# Shaping a nanobody against RecU

A tyrosine at the end of a helix is the landmark of this site on RecU, the Holliday junction resolvase of Bacillales. Our binder is a nanobody. Every structure and binding outcome here comes from computer prediction, not measurement.

Target: MYKGRAIAFEAKSTENPTRFDLKNIAHHQLDYLEKAEKMGAICFFLIEFSKDKSVFAVPLSVIQSHIRMSHQPKGKKSIPRADFDIYGHLVDQTERAPVDYLIHR

Starting nanobody: QVQLVESGGGLVQPGGRLRLSCAASGFTFSLAIMQWYRQSPGTERELVAAIPARGDLTDYGDSVKGRFTISRDNAKTTVYLEMNSLKPEDTATYYCSALNRYGEYWGRGTQVTVSS

Predicted complex (target, then binder):
């Protein structure tokens, strides 16, 4: 519980400097977050690009959208690193609660 | 609040054309990926087209490639879907979607019916 809201997240890391492969997300991680969301939790992934130590918070719905697109014929199976600057929230090293940007929205 | 309002749907004959619009408000449009999805009764939603915030590559569903074109006007905060050579199988409710760092948002949809 954080600021009166339930939160749930899964952490992932990749050594690939240019993309995050969607196959790195296990079915049980999605199942966990989807159940937590139904219970009212704010749900997200923390994704680290280990080569430059950048960490992004990405809402569950954004990840679900990319997975849905990847199931289309010839759909992309990864998220390019540059796109995290658009639909990821870069976690500042001084930031103590990366979920804050989602609570006050 | 986020709003996505689709328009331009209707009844059209096979081989016809339609242009869908989605007027967006309540978020920074230039920082969002905009998408069109469609859904027929009894089926799952299907990606039709996507245009990234930084447009290096638009993406299309295989069944619409070469016939449909997605575009955006950031000054008008509007995304478009130009639909040419329409077929009966294009009949569906078409939904505008926005994807940003806060999540995924949906419009209410506009009906497109392709029939003789």
């Amino acid at each position: 519980m954080y600021k009166g809201r339930a939160i749930a997240f899964e952490a992932k890391s990749t050594e690939n400097p240019t993309r995050f492969d969607l196959k790195n997300i296990a079915h049980h991680q999605l199942d966990y977050l989807e159940k937590a969301e139904k219970m009212g939790a704010i749900c997200f992934f923390l994704i680290e690009f280990s080569k430059d130590k950048s960490v992004f918070a990405v809402p569950l719905s954004v990840i679900q959208s990319h997975i849905r697109m990847s199931h289309q014929p010839k759909g992309k199976k990864s998220i390019p690193r540059a796109d995290f600057d658009i639909y990821g929230h870069l976690v500042d090293q001084t930031e103590r609660a990366p979920v804050d940007y989602l609570i006050h929205r | 609040q986020v709003q996505l309002v689709e328009s331009g749907g209707g009844l059209v004959q096979p081989g016809g054309r339609l242009r869908l619009s989605c007027a967006a408000s309540g978020f920074t449009f230039s920082l969002a990926i905009m998408q069109w999805y469609r859904q027929s009764p009894g089926t799952e939603r299907e990606l039709v087209a996507a245009i990234p915030a930084r447009g290096d590559l638009t993406d299309y569903g295989d069944s619409v490639k070469g016939r449909f074109t997605i575009s955006r006007d950031n000054a008008k905060t509007t995304v478009y879907l130009e639909m040419n050579s329409l077929k009966p199988e294009d009949t569906a409710t078409y939904y505008c979607s926005a994807l940003n760092r806060y999540g995924e948002y949906w419009g209410r949809g506009t009906q497109v019916t392709v029939s003789s």

Numbering runs sequentially along each chain, without an antibody scheme. Every edit is made in the binder and judged against the working design, the best so far.

## 1. N100Q

Binder N100, in CDR3, grazes target V62 and Y87. Does the N100Q variant bind less well than the starting design?

Prediction: Yes, less well. No reliable pose emerges, so contacts cannot tell us why.

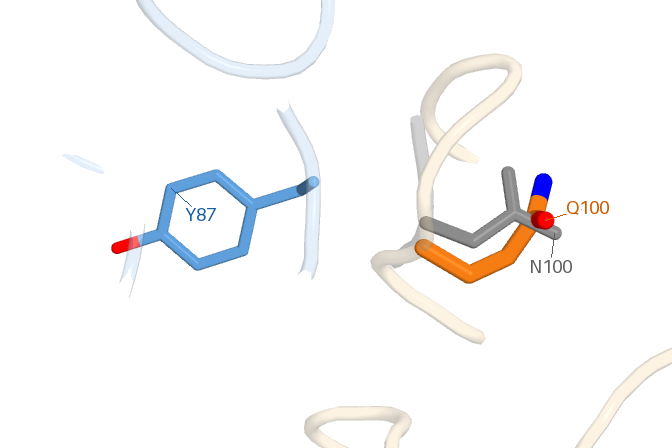
N100Q near target Y87, with the old side chain gray, the new one orange and the target blue. Each close-up shows one of several predicted models, with close polar atoms joined by dashes; the discussion ignores those that don't recur across predictions.

## 2. L99F

Binder L99, in CDR3, rests against V62 and S65 on a target helix. Can you tell me whether L99F improves or worsens binding?

Prediction: It worsens it greatly. The complex cannot be placed with confidence; perhaps the ring is too bulky to lie against this helix.

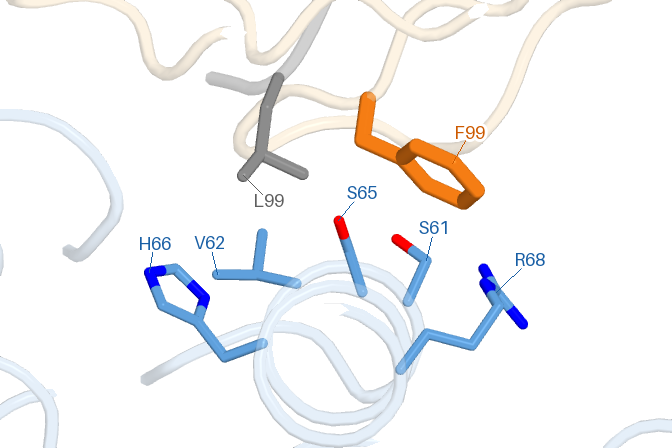
L99F beside target S61, V62, S65, H66 and R68.

## 3. N100V

Binder N100 only brushes target V62 and Y87. Does N100V push affinity up or down?

Prediction: Far down. The pose is again uncertain. With so little contact to lose, the asparagine may matter for the loop's own shape.

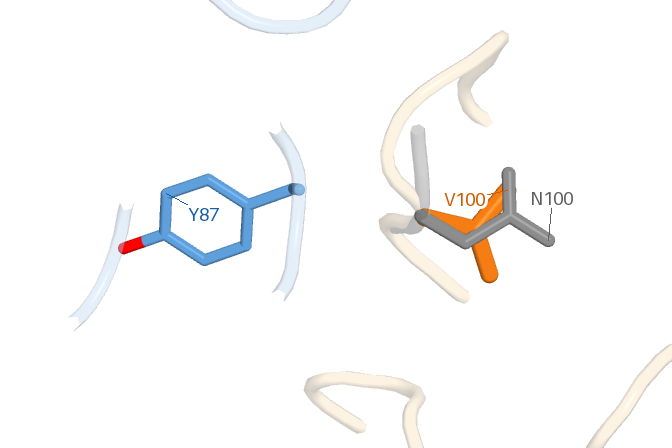
N100V, laid onto the earlier design's pose, near target Y87.

## 4. L31R

Binder L31, in CDR1, hardly reaches target I86. In what direction, if any, would L31R move binding?

Prediction: Sharply upward. The arginine packs against I86 and hydrogen-bonds to the backbone of target D85. Its length and donor groups probably suit the free carbonyls at this helix end. Other contacts shift too, with binder Q35 now bonding to target R68. L31R joins the working design.

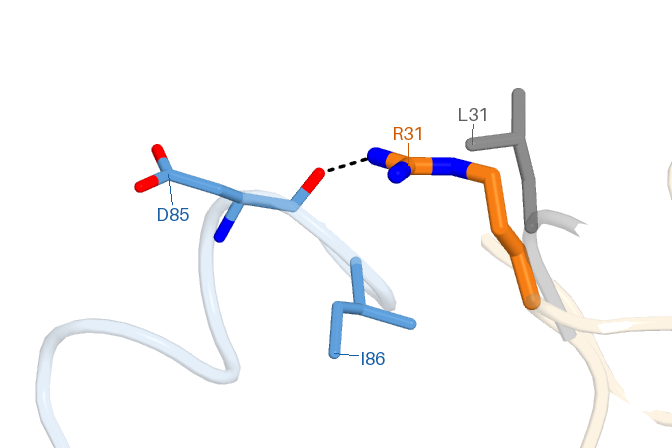
L31R with target D85 and I86.

## 5. R101Y

Binder R101, in CDR3, lies against target Y87 and G88, and its backbone bonds to target Y101. After R101Y, does the binder hold on more or less avidly?

Prediction: Much less avidly. No trustworthy pose remains. A broad, rigid ring may not fit where the flexible arginine does.

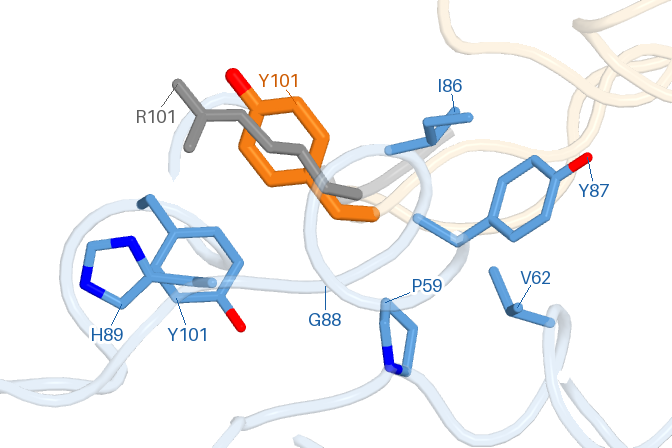
R101Y among target residues including Y87, G88, H89 and Y101.

## 6. N100Q

With R31 in place, binder N100 skims target P59, V62 and Y87. How would you characterise the outcome of N100Q now?

Prediction: Essentially unchanged binding. Glutamine skims the same residues, apparently adding nothing, while a few contacts shift elsewhere. N100 stays.

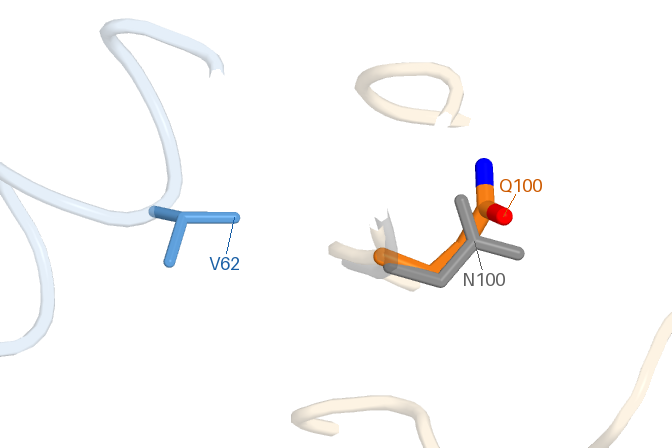
N100Q near target V62.

## 7. Y102V

Binder Y102, in CDR3, packs against target Y101. Does the Y102V variant bind less well than the working design?

Prediction: Yes, far less well. Valine touches target R105 instead. Although binder R101 picks up packing on the target's tyrosine, this seems a poor substitute for contact between aromatic rings.

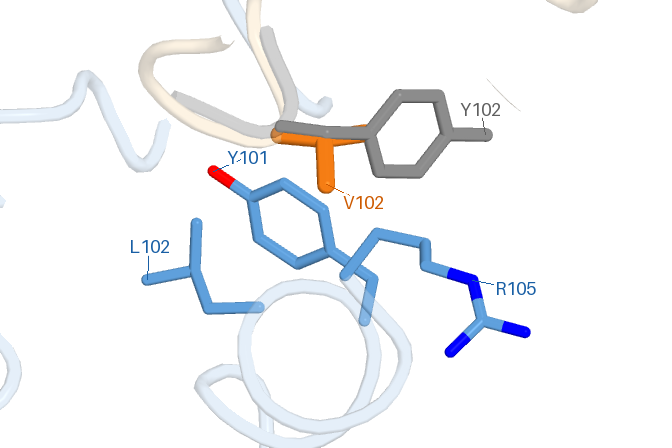
Y102V with target Y101, L102 and R105.

## 8. R101G

Binder R101 covers target Y87 and G88 and bonds through its backbone to target Y101. Does R101G improve or worsen binding?

Prediction: It worsens it. The backbone bond survives but the packing disappears, suggesting that this spot needs a side chain.

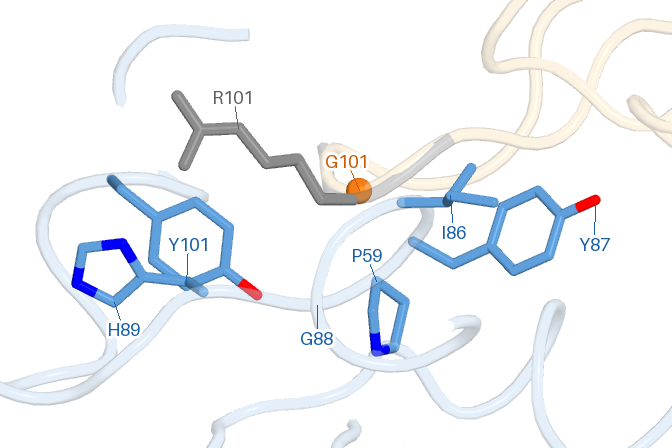
R101G near target Y87, G88, H89 and Y101.

## 9. E104G

Binder E104, in CDR3, makes only glancing contact with target S61. I'd welcome your opinion: does E104G push affinity up or down?

Prediction: Up. Glycine's contact is just as faint, and binder Q35 loses its bond to target R68, so the contacts do not explain the gain. Added backbone freedom might help the loop settle. E104G is carried forward.

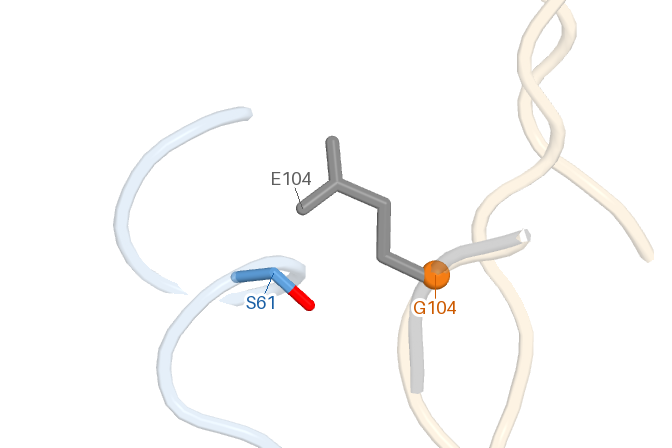
E104G beside target S61.

## 10. N100Q

In the working design, now carrying R31 and G104, binder N100 still grazes target P59, V62 and Y87. Which way, if any, would N100Q move binding?

Prediction: Downward. The contacts stay the same and offer no reason. An edit that is neutral in one background can be costly in another.

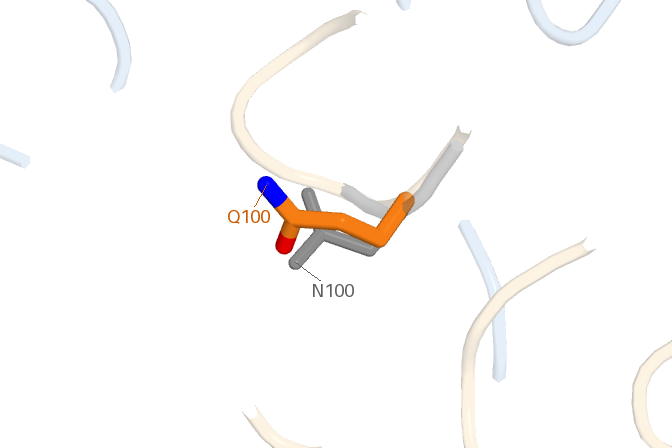
N100Q, with no target residue close enough to be drawn.

## 11. G103I

Binder G103, in CDR3, lightly touches target P59, S61 and R105. After G103I, is binding more or less avid?

Prediction: Far less avid. Yet isoleucine packs on target L102 and I103 and gains a backbone bond to L102. These new contacts do not account for the loss; the loop may need a conformation that glycine adopts more easily.

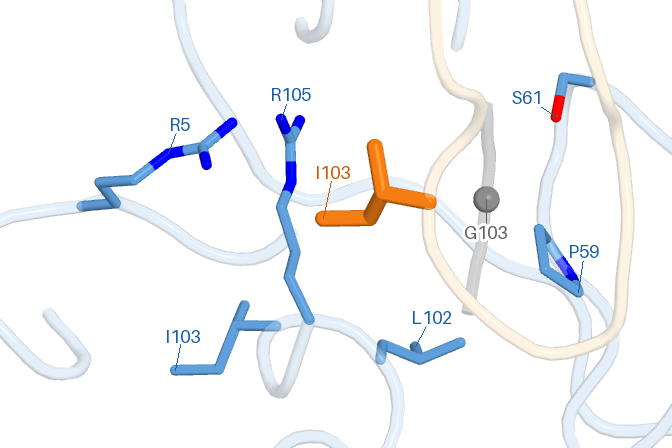
G103I among target residues including P59, S61, L102, I103 and R105.

## 12. Y105E

Binder Y105, at the end of CDR3, scarcely meets target R105. How would you describe the outcome of Y105E?

Prediction: Binding is about the same. Glutamate forms a salt bridge with that arginine, but at the interface's edge such a pair may only repay the cost of shedding water. The tyrosine stays.

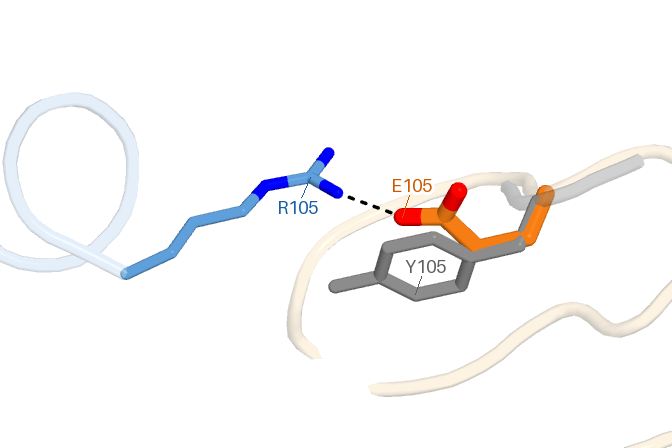
Y105E with target R105.

## 13. I33V

Binder I33, in CDR1, sits against target Y87. Does the I33V variant bind less well than the working design?

Prediction: Yes, much less well. Valine still meets Y87, while binder D59 loses its packing on target Q72. One carbon fewer may loosen the fit, though the contacts hardly explain so large a drop.

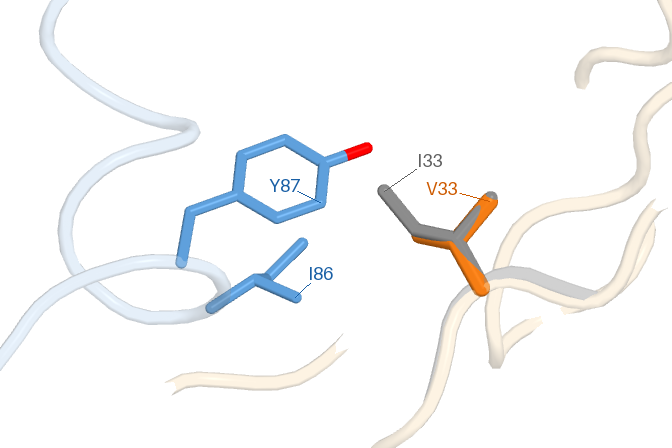
I33V near target I86 and Y87, with the old binder laid onto the new pose.

## 14. R101V

Binder R101 now packs on target Y87, G88 and H89, hydrogen-bonding to H89 and the G88 backbone. Its own backbone bonds to target Y101. Can you tell me whether R101V improves or worsens binding?

Prediction: Neither; it looks neutral. Valine gives up the side-chain bonds but keeps the packing and backbone bond, and also packs on target Y101. Taken with glycine and tyrosine, this suggests that filling the space without a bulky ring matters more than charge. R101 stays.

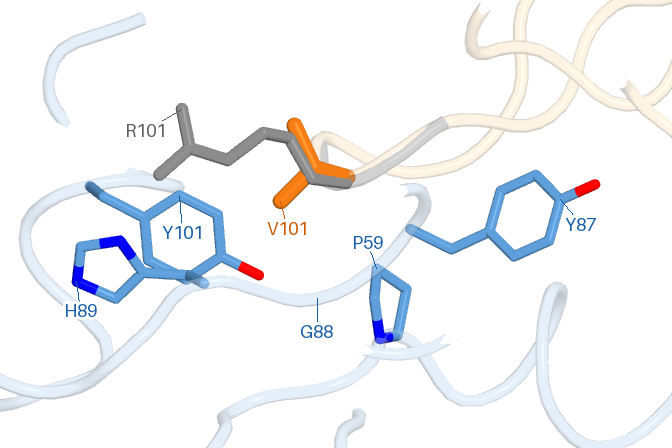
R101V with target P59, Y87, G88, H89 and Y101.

## 15. A53P

Binder A53, in CDR2, packs on target Y87 and hydrogen-bonds to it through the backbone. Would A53P push affinity up or down?

Prediction: Down. The packing persists but the bond is lost, probably because proline has no backbone NH to donate.

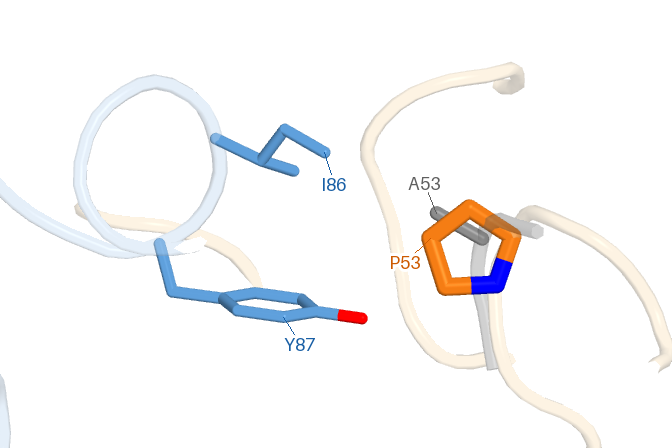
A53P beside target I86 and Y87.

## 16. L99D

Binder L99 now leans on target S61. In what direction, if any, would L99D move binding?

Prediction: Upward. Aspartate hydrogen-bonds to target S61 and S65 and packs on S61 and V62. Nearby, binder Q35 bonds to S65 and binder Y37 to target R68. This serine-bearing helix face seems to prefer a short polar partner to a greasy one. L99D enters the working design.

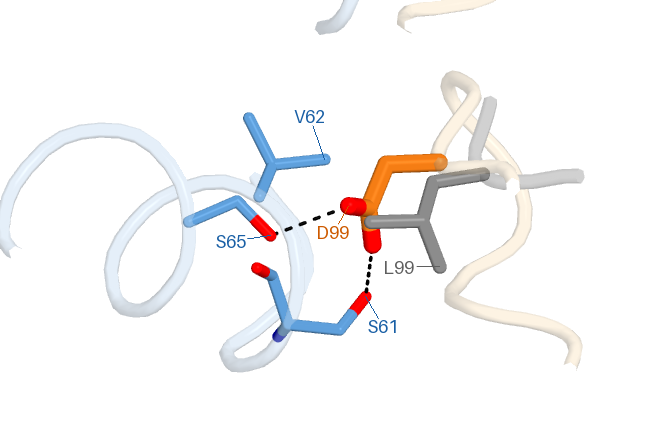
L99D with target S61, V62 and S65.

## 17. A50F

Binder A50, in CDR2, nestles against target M69. After A50F, does the binder hold on more or less avidly?

Prediction: Far less avidly. The ring touches target S65 as well as M69, but binder I33 loses M69 and binder D56 loses its salt bridge to target K76. The extra bulk probably displaces neighbouring contacts.

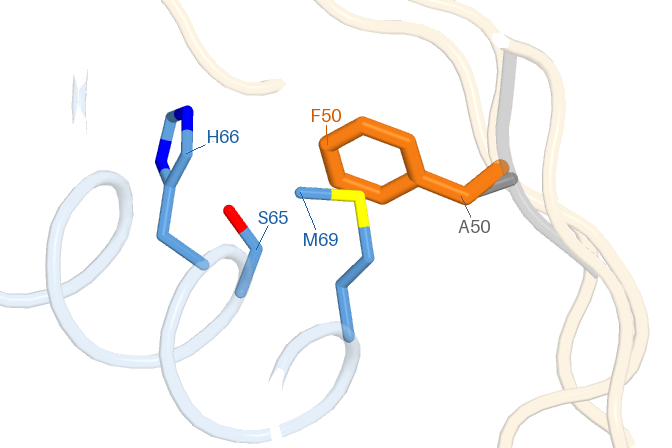
A50F against target S65, H66 and M69.

## 18. D99E

Binder D99 bonds to target S61 and S65 and packs on S61 and V62. How would you characterise the outcome of D99E?

Prediction: Severely impaired binding. Glutamate keeps the S65 bond but loses the S61 bond and the V62 contact, and binder L47 and A50 leave target M69. The charge is the same, so the extra length is the likely cause.

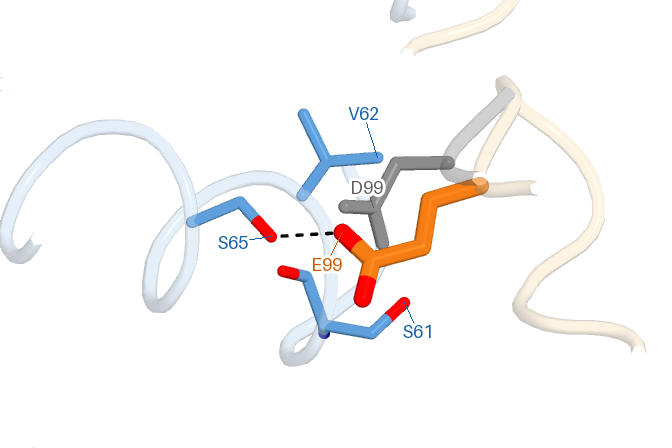
D99E with target S61, V62 and S65.

## 19. N100F

Binder N100 remains in faint contact with target P59, V62 and Y87. Does the N100F variant bind less well than the working design?

Prediction: Yes, far less well. The ring gains no real packing, and binder D59 loses hydrogen bonds to target Q72 and K74. The local contacts give no explanation, though a role for asparagine in shaping CDR3 would fit.

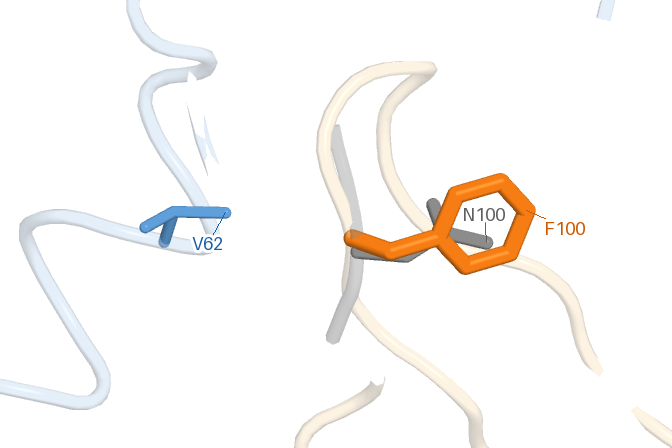
N100F near target V62.

## What this target wants

The best design carries L31R, E104G and L99D and is predicted to bind far better than the start, with a confidently modelled interface.

Final nanobody: QVQLVESGGGLVQPGGRLRLSCAASGFTFSRAIMQWYRQSPGTERELVAAIPARGDLTDYGDSVKGRFTISRDNAKTTVYLEMNSLKPEDTATYYCSADNRYGGYWGRGTQVTVSS

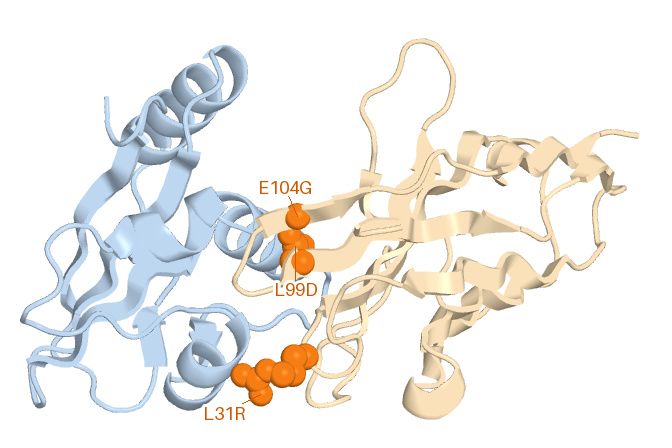
The final complex, with the target pale blue, the binder pale orange and the side chains that differ from the start as orange spheres.

Around target D85 to Y87, the predictions favor a long hydrogen-bond donor at binder position 31, isoleucine at 33 and an intact backbone NH at 53. Against target S61 and S65, they favor a short acceptor, aspartate, at binder 99. Beside target M69, binder 50 does better small. Binder 101 needs a side chain that packs on target Y87 and G88, either arginine or valine, while binder 102 does better with an aromatic ring against target Y101.

The predictions also favor asparagine at binder 100 and glycine at 103 and 104, despite their sparse contacts. They argue against aromatic bulk at binder 50, 99, 100 or 101, proline at 53, shortening 33 and lengthening the acid at 99. An added contact, even a salt bridge, does not by itself improve predicted binding.